# Side-chain changes in a minibinder against profilin-1

The target was profilin-1, a small actin-binding protein: MAGWNAYIDSLMADGTCQDAAIVGYKDSPSVWAAVPGKTFVSITPAEVGVLVGKDRSSFFVNGLTLGGQKCSVIRDSLLQDGEFTMDLRTKSTGGAPTFNVTVTMTAKTLVLLMGKEGVHGGLINKKCYEMASHLRRSQY

The starting binder was an 83-residue minibinder: GLDAEEREARELEANPIKDKEEMARRILDLMERLVPHAGEKKGQELFYRALQLYSKHFHFSMTGPSNRLHDLHERFEKVKEAN

Predicted starting complex, target first:
């Protein structure tokens, strides 16, 4: 537990992101670490189930939620060996800004990252992918 | 309608182009033609079909084609919500 917050701190360090989380997806899914008071800390087991589920098509049409935040799915390679990433964008109402999100999968966790306004999705994907690669090399 | 767009999607699914740059361009061009049709059920069906096809063939979000993908998706969703 104590070490997982260090990974959140690392993901947040360069100021490009507004939220981050590491979530266990096996057995009884749970948030292992997250930015307090933000969106991802509230991710539910049902939301994890949608992310790691066998149905890889319905969320393109219907979207999904993360901590109750509605998102649209842009690209899905979450279950693809050698990639393990999924790109999303938050939905907004009333002209509020939207933010790019990447979810990555490791052997035991999902790593989620949300960019600040105007931060390019490719940067968010790269950051998230690199953290997941690090965790995979550490057997996580 | 969108018969030509549907034929294009089916052709790309059945016979993927070996040149990755050309394949990406064809999918993205198709998606762009569909943006004005985001208020139509068939337009939505074909756009999401193209997104899934792109995901099948292009795994990393890198600059260039990935930038265009994200832009087209945002534009499509805005038109969809306006209708």
């Amino acid at each position: 537990m104590a070490g997982w917050n260090a990974y959140i701190d690392s993901l947040m360090a360069d100021g490009t992101c507004q939220d981050a989380a590491i979530v266990g997806y096996k057995d009884s899914p749970s948030v292992w670490a997250a930015v307090p008071g933000k969106t991802f800390v509230s991710i539910t087991p049902a939301e994890v189930g949608v992310l790691v589920g066998k149905d890889r098509s319905s969320f393109f049409v219907n979207g999904l939620t993360l901590g109750g935040q509605k998102c649209s799915v842009i690209r899905d390679s979450l279950l693809q060996d050698g990639e393990f990433t999924m790109d999303l964008r938050t939905k907004s109402t009333g002209g509020a800004p939207t933010f790019n999100v990447t979810v990555t999968m490791t052997a035991k966790t999902l790593v989620l990252l949300m960019g600040k306004e105007g931060v390019h999705g490719g940067l968010i994907n790269k950051k998230c992918y690199e953290m997941a690669s690090h965790l995979r090399r550490s057997q996580y | 309608g969108l018969d030509a767009e549907e034929r294009e999607a089916r052709e790309l699914e059945a016979n993927p182009i070996k040149d990755k740059e050309e394949m990406a361009r064809r999918i993205l061009d198709l998606m762009e033609r569909l943006v004005p049709h985001a208020g139509e059920k068939k337009g939505q069906e074909l756009f999401y079909r193209a997104l899934q096809l792109y995901s099948k063939h292009f795994h990393f979000s890198m600059t260039g084609p990935s930038n265009r993908l994200h832009d087209l998706h945002e534009r499509f969703e805005k038109v969809k919500e306006a209708n």

The site centred on a target strand carrying Ile74 and Arg75. Binder helix 3 lay against target Phe60 and Val61, the following loop reached target Glu83 and Tyr129, and helix 4 covered target Ile74 and extended to Arg89 and His120.

All structures and binding outcomes here were computed, and none was measured. Each design was made from, and compared with, the best one so far, called the reference.

## p.Gln52Val and p.Asn67Lys

In the starting binder, Gln52 on helix 3 rested against target Ser57 and Phe60, while Asn67 on helix 4 hydrogen-bonded to target His120. The prediction placed p.Gln52Val with p.Asn67Lys far below the reference.

The binder could not be placed reliably on the target. Losing either amide may have mattered, but their effects could not be separated.

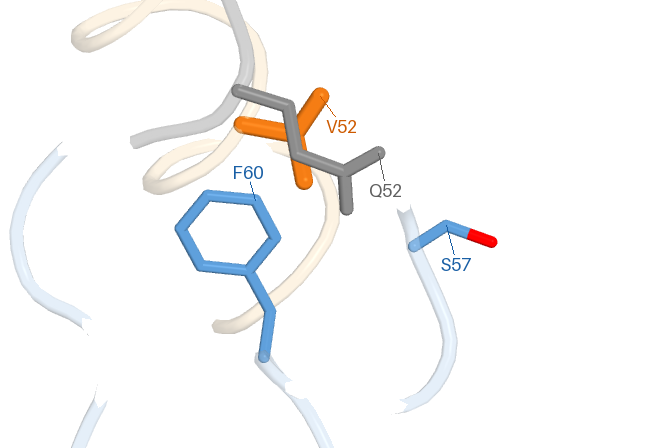
The p.Gln52Val change beside target Ser57 and Phe60, with the old side chain in gray, the new one in orange and target residues in blue. These views use one predicted model apiece and draw its polar contacts as dashes; some don't hold up in repeat predictions, and the text doesn't count them.

## p.Ser66Leu

Binder Ser66, on helix 4, had no consistent contact with the target. Introducing p.Ser66Leu raised the predicted affinity, and this design became the reference.

The leucine lay against target Asn125. Binder Ser55 and His70 gained contacts with target Asp76 and Gly121, respectively, and the backbone of binder Phe60 hydrogen-bonded to target Glu83. The larger, nonpolar side chain probably covered surface that serine could not reach.

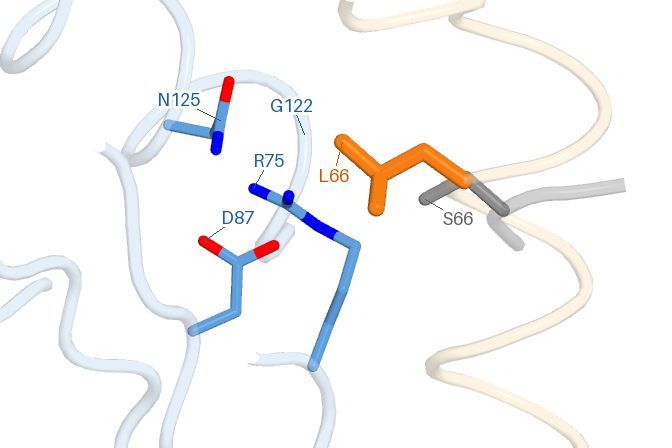
The p.Ser66Leu change with target Arg75, Asp87, Gly122 and Asn125.

## p.His73Ile

Further along helix 4, binder His73 sat against target Ile74. Between p.His73Ile and the reference, predicted binding favored the reference by a wide margin.

No dependable binding arrangement emerged. Isoleucine is nonpolar and branches close to the backbone, so it may have been a poor substitute for a flat ring able to form hydrogen bonds.

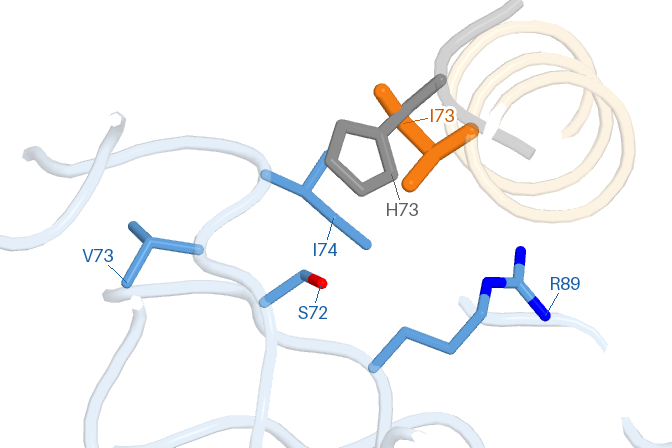
The p.His73Ile change with target Ser72, Val73, Ile74 and Arg89.

## p.Leu51Val and p.His73Ile

This design combined p.Leu51Val, at a helix 3 residue touching target Phe60, with p.His73Ile beside target Ile74. Computed affinity fell steeply relative to the reference.

The binder's position was again uncertain. Because p.His73Ile had been so damaging alone, the result said little about valine at position 51.

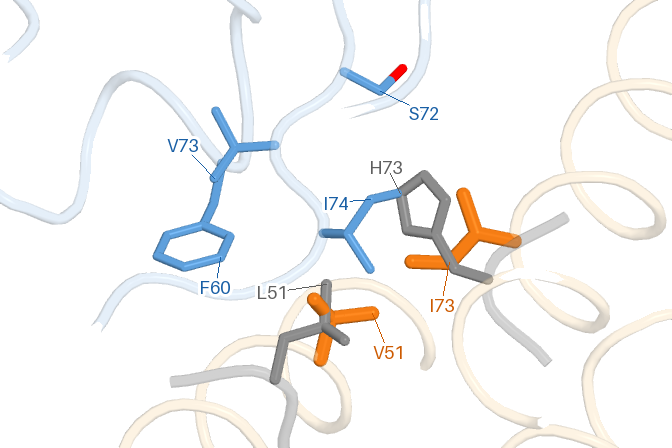
The p.Leu51Val and p.His73Ile changes with target Phe60, Ser72, Val73 and Ile74.

## p.Leu51Glu

The p.Leu51Glu change put a negative charge where binder Leu51 had met the ring of target Phe60. Taken alone, it was predicted to make binding much weaker than in the reference.

The glutamate touched target Phe60, Arg75 and Asp76 and hydrogen-bonded to the Asp76 backbone. The binder shifted, gaining contacts at target Gly122, while its Tyr48 left target Val61 and its Gln52 left target Ser57 and Phe60. Those losses, and the cost of partly burying a charge, probably outweighed the gains.

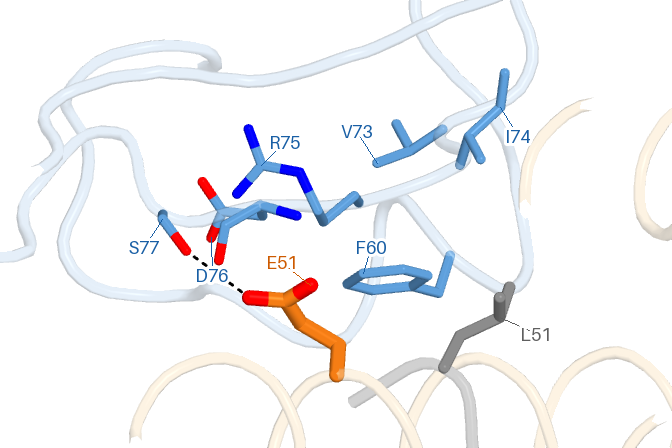
The p.Leu51Glu change with target Phe60 and the stretch from Val73 to Ser77.

## p.Asp71Leu and p.His73Met

On binder helix 4, Asp71 only grazed target His120, while His73 leaned on target Ile74. Modelling ranked p.Asp71Leu with p.His73Met far beneath the reference.

There was no trustworthy complex to inspect. The result fitted a need for histidine at position 73, although the new leucine could also have contributed.

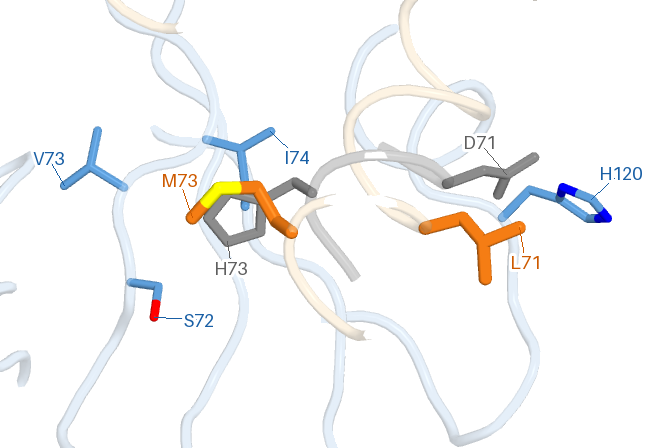
The p.His73Met and p.Asp71Leu changes with target Ser72, Val73, Ile74 and His120.

## p.His70Asp

Binder His70, on helix 4, touched target Ile74, Asp87 and Gly121 and hydrogen-bonded to Asp87. Introducing p.His70Asp left predicted affinity about the same, and the reference was kept.

The aspartate still touched target Ile74, and it formed a salt bridge with target Arg89 and a hydrogen bond to Asn100. Elsewhere the binder gained contacts at target Gly122 and Asp87 and lost some packing at Glu83. One polar network seems to have replaced another of similar value.

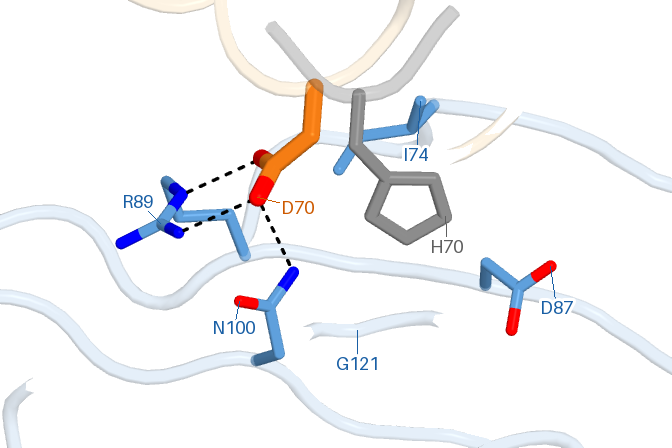
The p.His70Asp change with target Ile74, Asp87, Arg89, Asn100 and Gly121.

## p.His70Asn

The p.His70Asn change put a neutral amide in place of the same ring beside target Ile74, Asp87 and Gly121. In predicted binding, the advantage went to the reference.

Of those partners, asparagine kept only Ile74, and gains elsewhere at target Arg75, Asp87 and Gly122 did not compensate. It probably lacked both the reach of histidine and the charge that let aspartate pair with target Arg89.

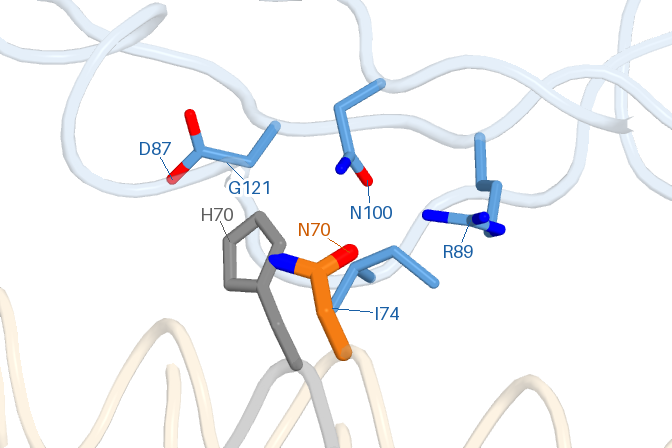
The p.His70Asn change with target Ile74, Asp87, Arg89, Asn100 and Gly121.

## p.Leu69Ile

Binder Leu69, on helix 4, nestled against target Ile74 and Arg75. Following p.Leu69Ile, modelled affinity decreased relative to the reference.

Isoleucine only brushed target Ile74. Binder Phe60 gained contact with target Thr85, but binder His59 lost its hydrogen bond to target Gln80. Leucine and isoleucine are the same size, so the position of the branch probably determined the fit.

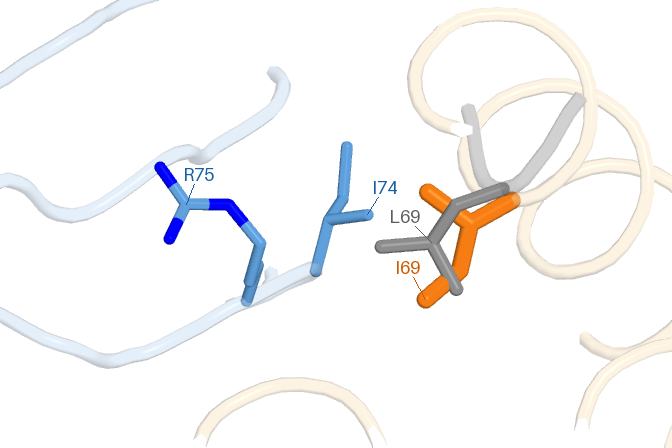
The p.Leu69Ile change with target Ile74 and Arg75.

## p.Tyr54Trp

Binder Tyr54, on helix 3, lay against target Arg75. On its own, the p.Tyr54Trp variant was expected to bind about as tightly as the reference, which stayed in place.

Tryptophan kept that contact, although the hydrogen bond from binder His59 to target Gln80 disappeared. Either aromatic ring apparently suited the arginine, with no evident benefit from extra size.

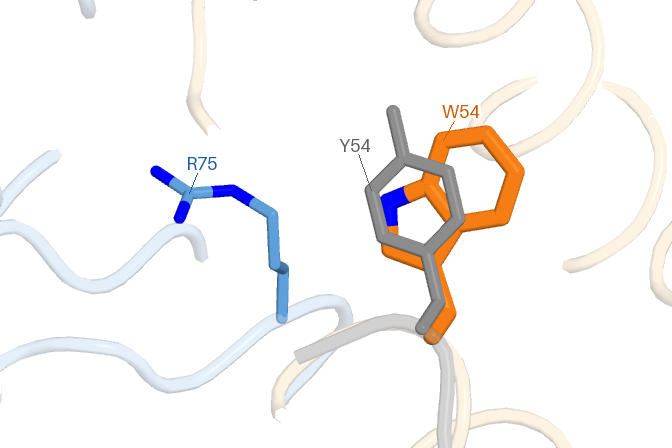
The p.Tyr54Trp change with target Arg75.

## p.Leu51Tyr

The p.Leu51Tyr change placed an aromatic ring where binder Leu51 had touched target Phe60. The calculation put this design far below the reference.

The modelling did not settle on a credible complex. A plausible explanation is that the bulky, rigid ring could not fit the space leucine had occupied.

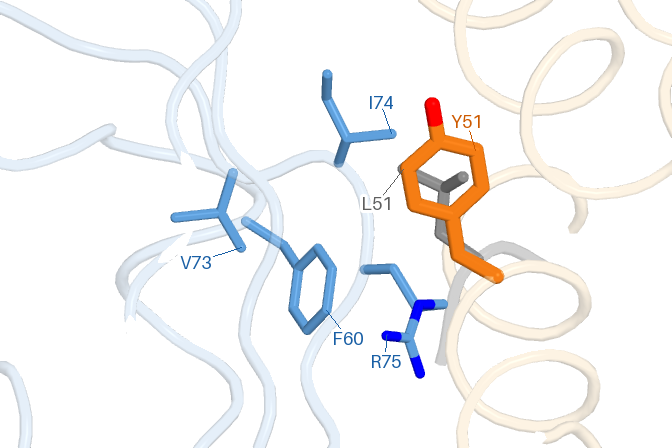
The p.Leu51Tyr change with target Phe60, Val73, Ile74 and Arg75.

## p.Gln52Arg

Binder Gln52 contacted target Ser57 and Phe60 from helix 3. Introducing p.Gln52Arg lowered the predicted affinity.

Arginine kept the same partners, but polar links broke elsewhere: binder His59, His70 and Glu74 lost their bonds to target Gln80, Asp87 and Arg89, respectively. The longer, charged side chain may have disturbed the wider fit, though its own contacts did not explain the result.

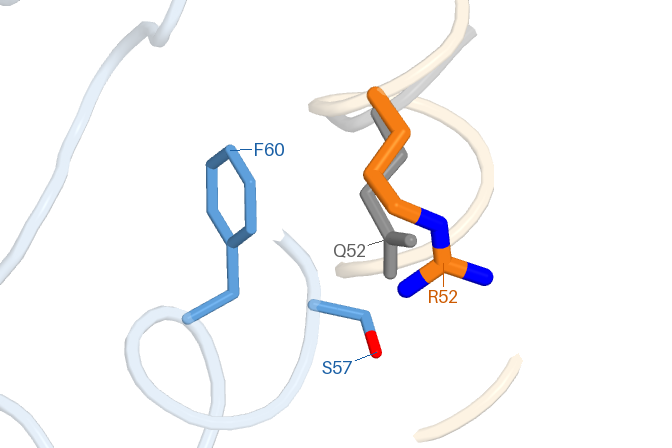
The p.Gln52Arg change with target Ser57 and Phe60.

## p.His70Lys

The p.His70Lys change brought a flexible, positive side chain to the position facing target Ile74, Asp87 and Gly121. The computed binding comparison strongly favored the reference.

The binder adopted a different orientation, with the lysine against target Val61. Its length, or repulsion from target Arg89, may have made the original arrangement unfavorable. Repulsion would fit the tolerance for aspartate here.

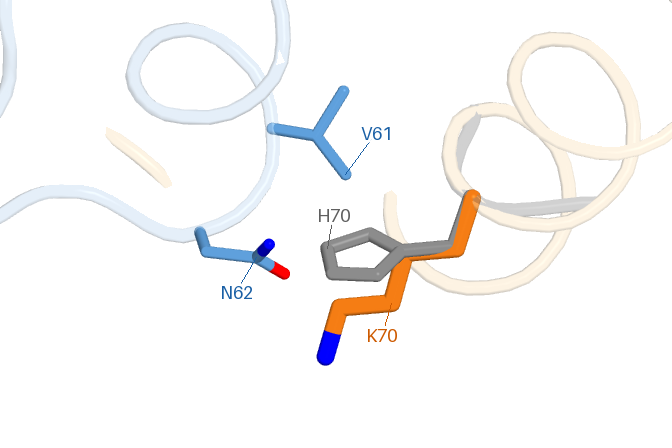
The p.His70Lys change with target Val61 and Asn62, showing the old binder laid onto the new pose.

## p.Leu51Gln and p.Phe60Arg

Binder Leu51 touched target Phe60, while the binder's own Phe60, in the loop, hydrogen-bonded through its backbone to target Glu83. With p.Leu51Gln and p.Phe60Arg together, predicted affinity increased greatly, and both were carried into the new reference.

The glutamine stayed against target Phe60 and hydrogen-bonded to the backbone of target Val73 and Ile74. Unlike charged glutamate, its neutral amide can both donate and accept hydrogen bonds, which probably suited the strand.

The arginine kept the backbone bond, formed a salt bridge with target Glu83, hydrogen-bonded to Asn125 and lay against Tyr129, despite sitting near the like charge of target Arg75. Binder Phe58 gained contacts with target Arg75 and Glu83, and binder His73 bonded to target Ser72, while binder His59 and His70 lost hydrogen bonds. Neither change was tried alone, so the credit belonged to the pair.

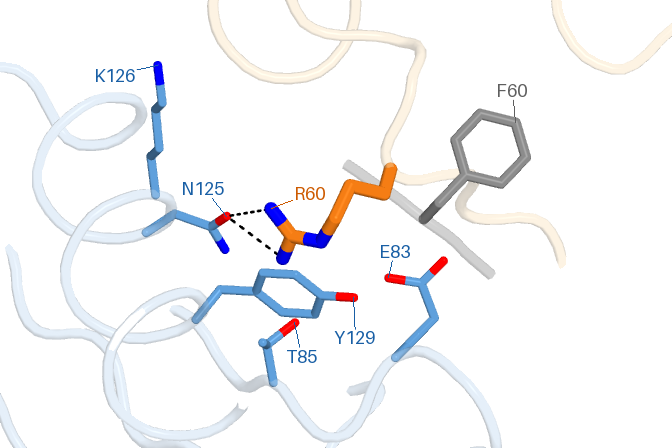
The p.Phe60Arg change with target Glu83, Thr85, Asn125, Lys126 and Tyr129.

## p.His59Pro

In the reference, binder loop residue His59 made only glancing contact with target Glu83. Taken alone, the p.His59Pro variant was predicted to bind less tightly.

Proline's own contact was just as faint, but its neighbors changed. Binder Phe58 left target Arg75 and Glu83, and binder Arg60 lost its salt bridge while gaining contact with target Asn125. Proline restricts the backbone and probably reshaped the loop.

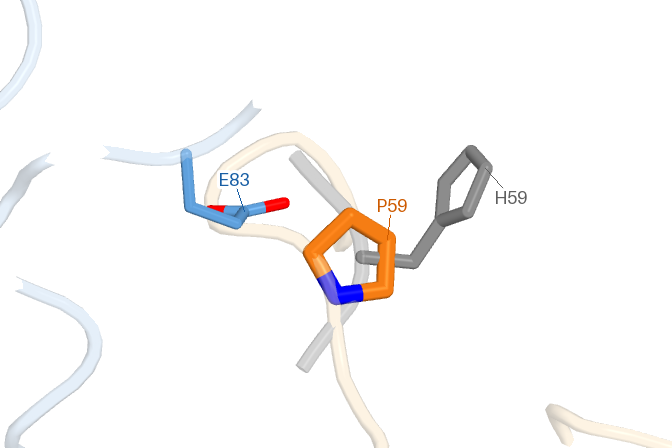
The p.His59Pro change with target Glu83.

## p.Glu74Phe

Binder Glu74, on helix 4, scarcely reached target Arg89 in the reference. The prediction placed p.Glu74Phe above the reference, and the change was kept.

The phenylalanine settled against target Arg89. An aromatic face can pair favorably with arginine's flat, positive group, which may have been worth more than a loosely engaged opposite charge.

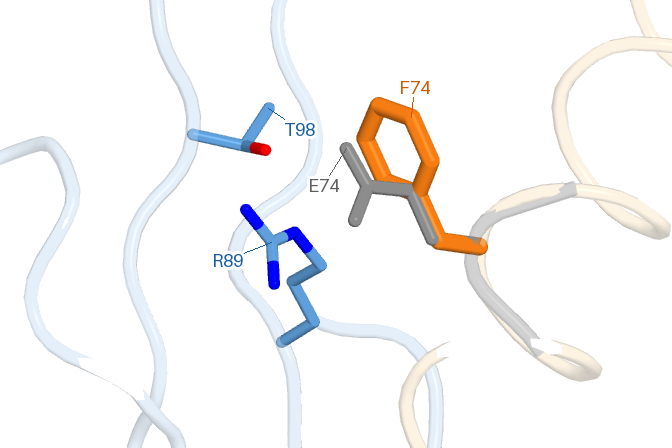
The p.Glu74Phe change with target Arg89 and Thr98.

## The final design

The best design overall carried p.Leu51Gln, p.Phe60Arg, p.Ser66Leu and p.Glu74Phe: GLDAEEREARELEANPIKDKEEMARRILDLMERLVPHAGEKKGQELFYRAQQLYSKHFHRSMTGPLNRLHDLHFRFEKVKEAN

It was predicted to bind far better than the starting binder, and its interface was modelled with confidence.

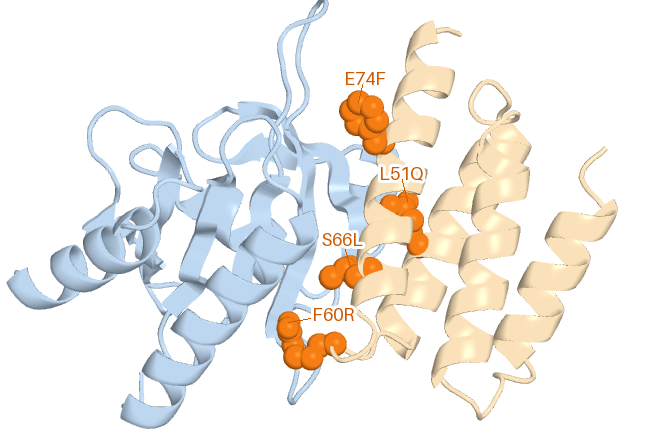
The whole final complex, with the target in pale blue, the binder in pale orange and side chains that differ from the start as orange spheres.

## What profilin-1 wants from a binder

On binder helix 4, the predictions favored Leu69, His70 and His73 around target Ile74, flanked by leucine at 66 against target Asn125 and phenylalanine at 74 against target Arg89. Aspartate was a comparable option at 70.

On helix 3, the favored design held Tyr48, Gln51 and Gln52 around target Phe60, although Tyr48 was never varied. Either tyrosine or tryptophan served at 54. The largest predicted gain paired a neutral amide at 51, bonding to the target backbone, with a loop arginine at 60, engaging target Glu83, Asn125 and Tyr129.

The predictions argued against glutamate or tyrosine at binder position 51, arginine at 52, proline at 59, isoleucine at 69, and asparagine or lysine at 70. Every design that replaced binder His73 fared far worse. Overall, they favored side chains that added close packing or matched polar partners while leaving the binder seated over target Phe60 and Ile74.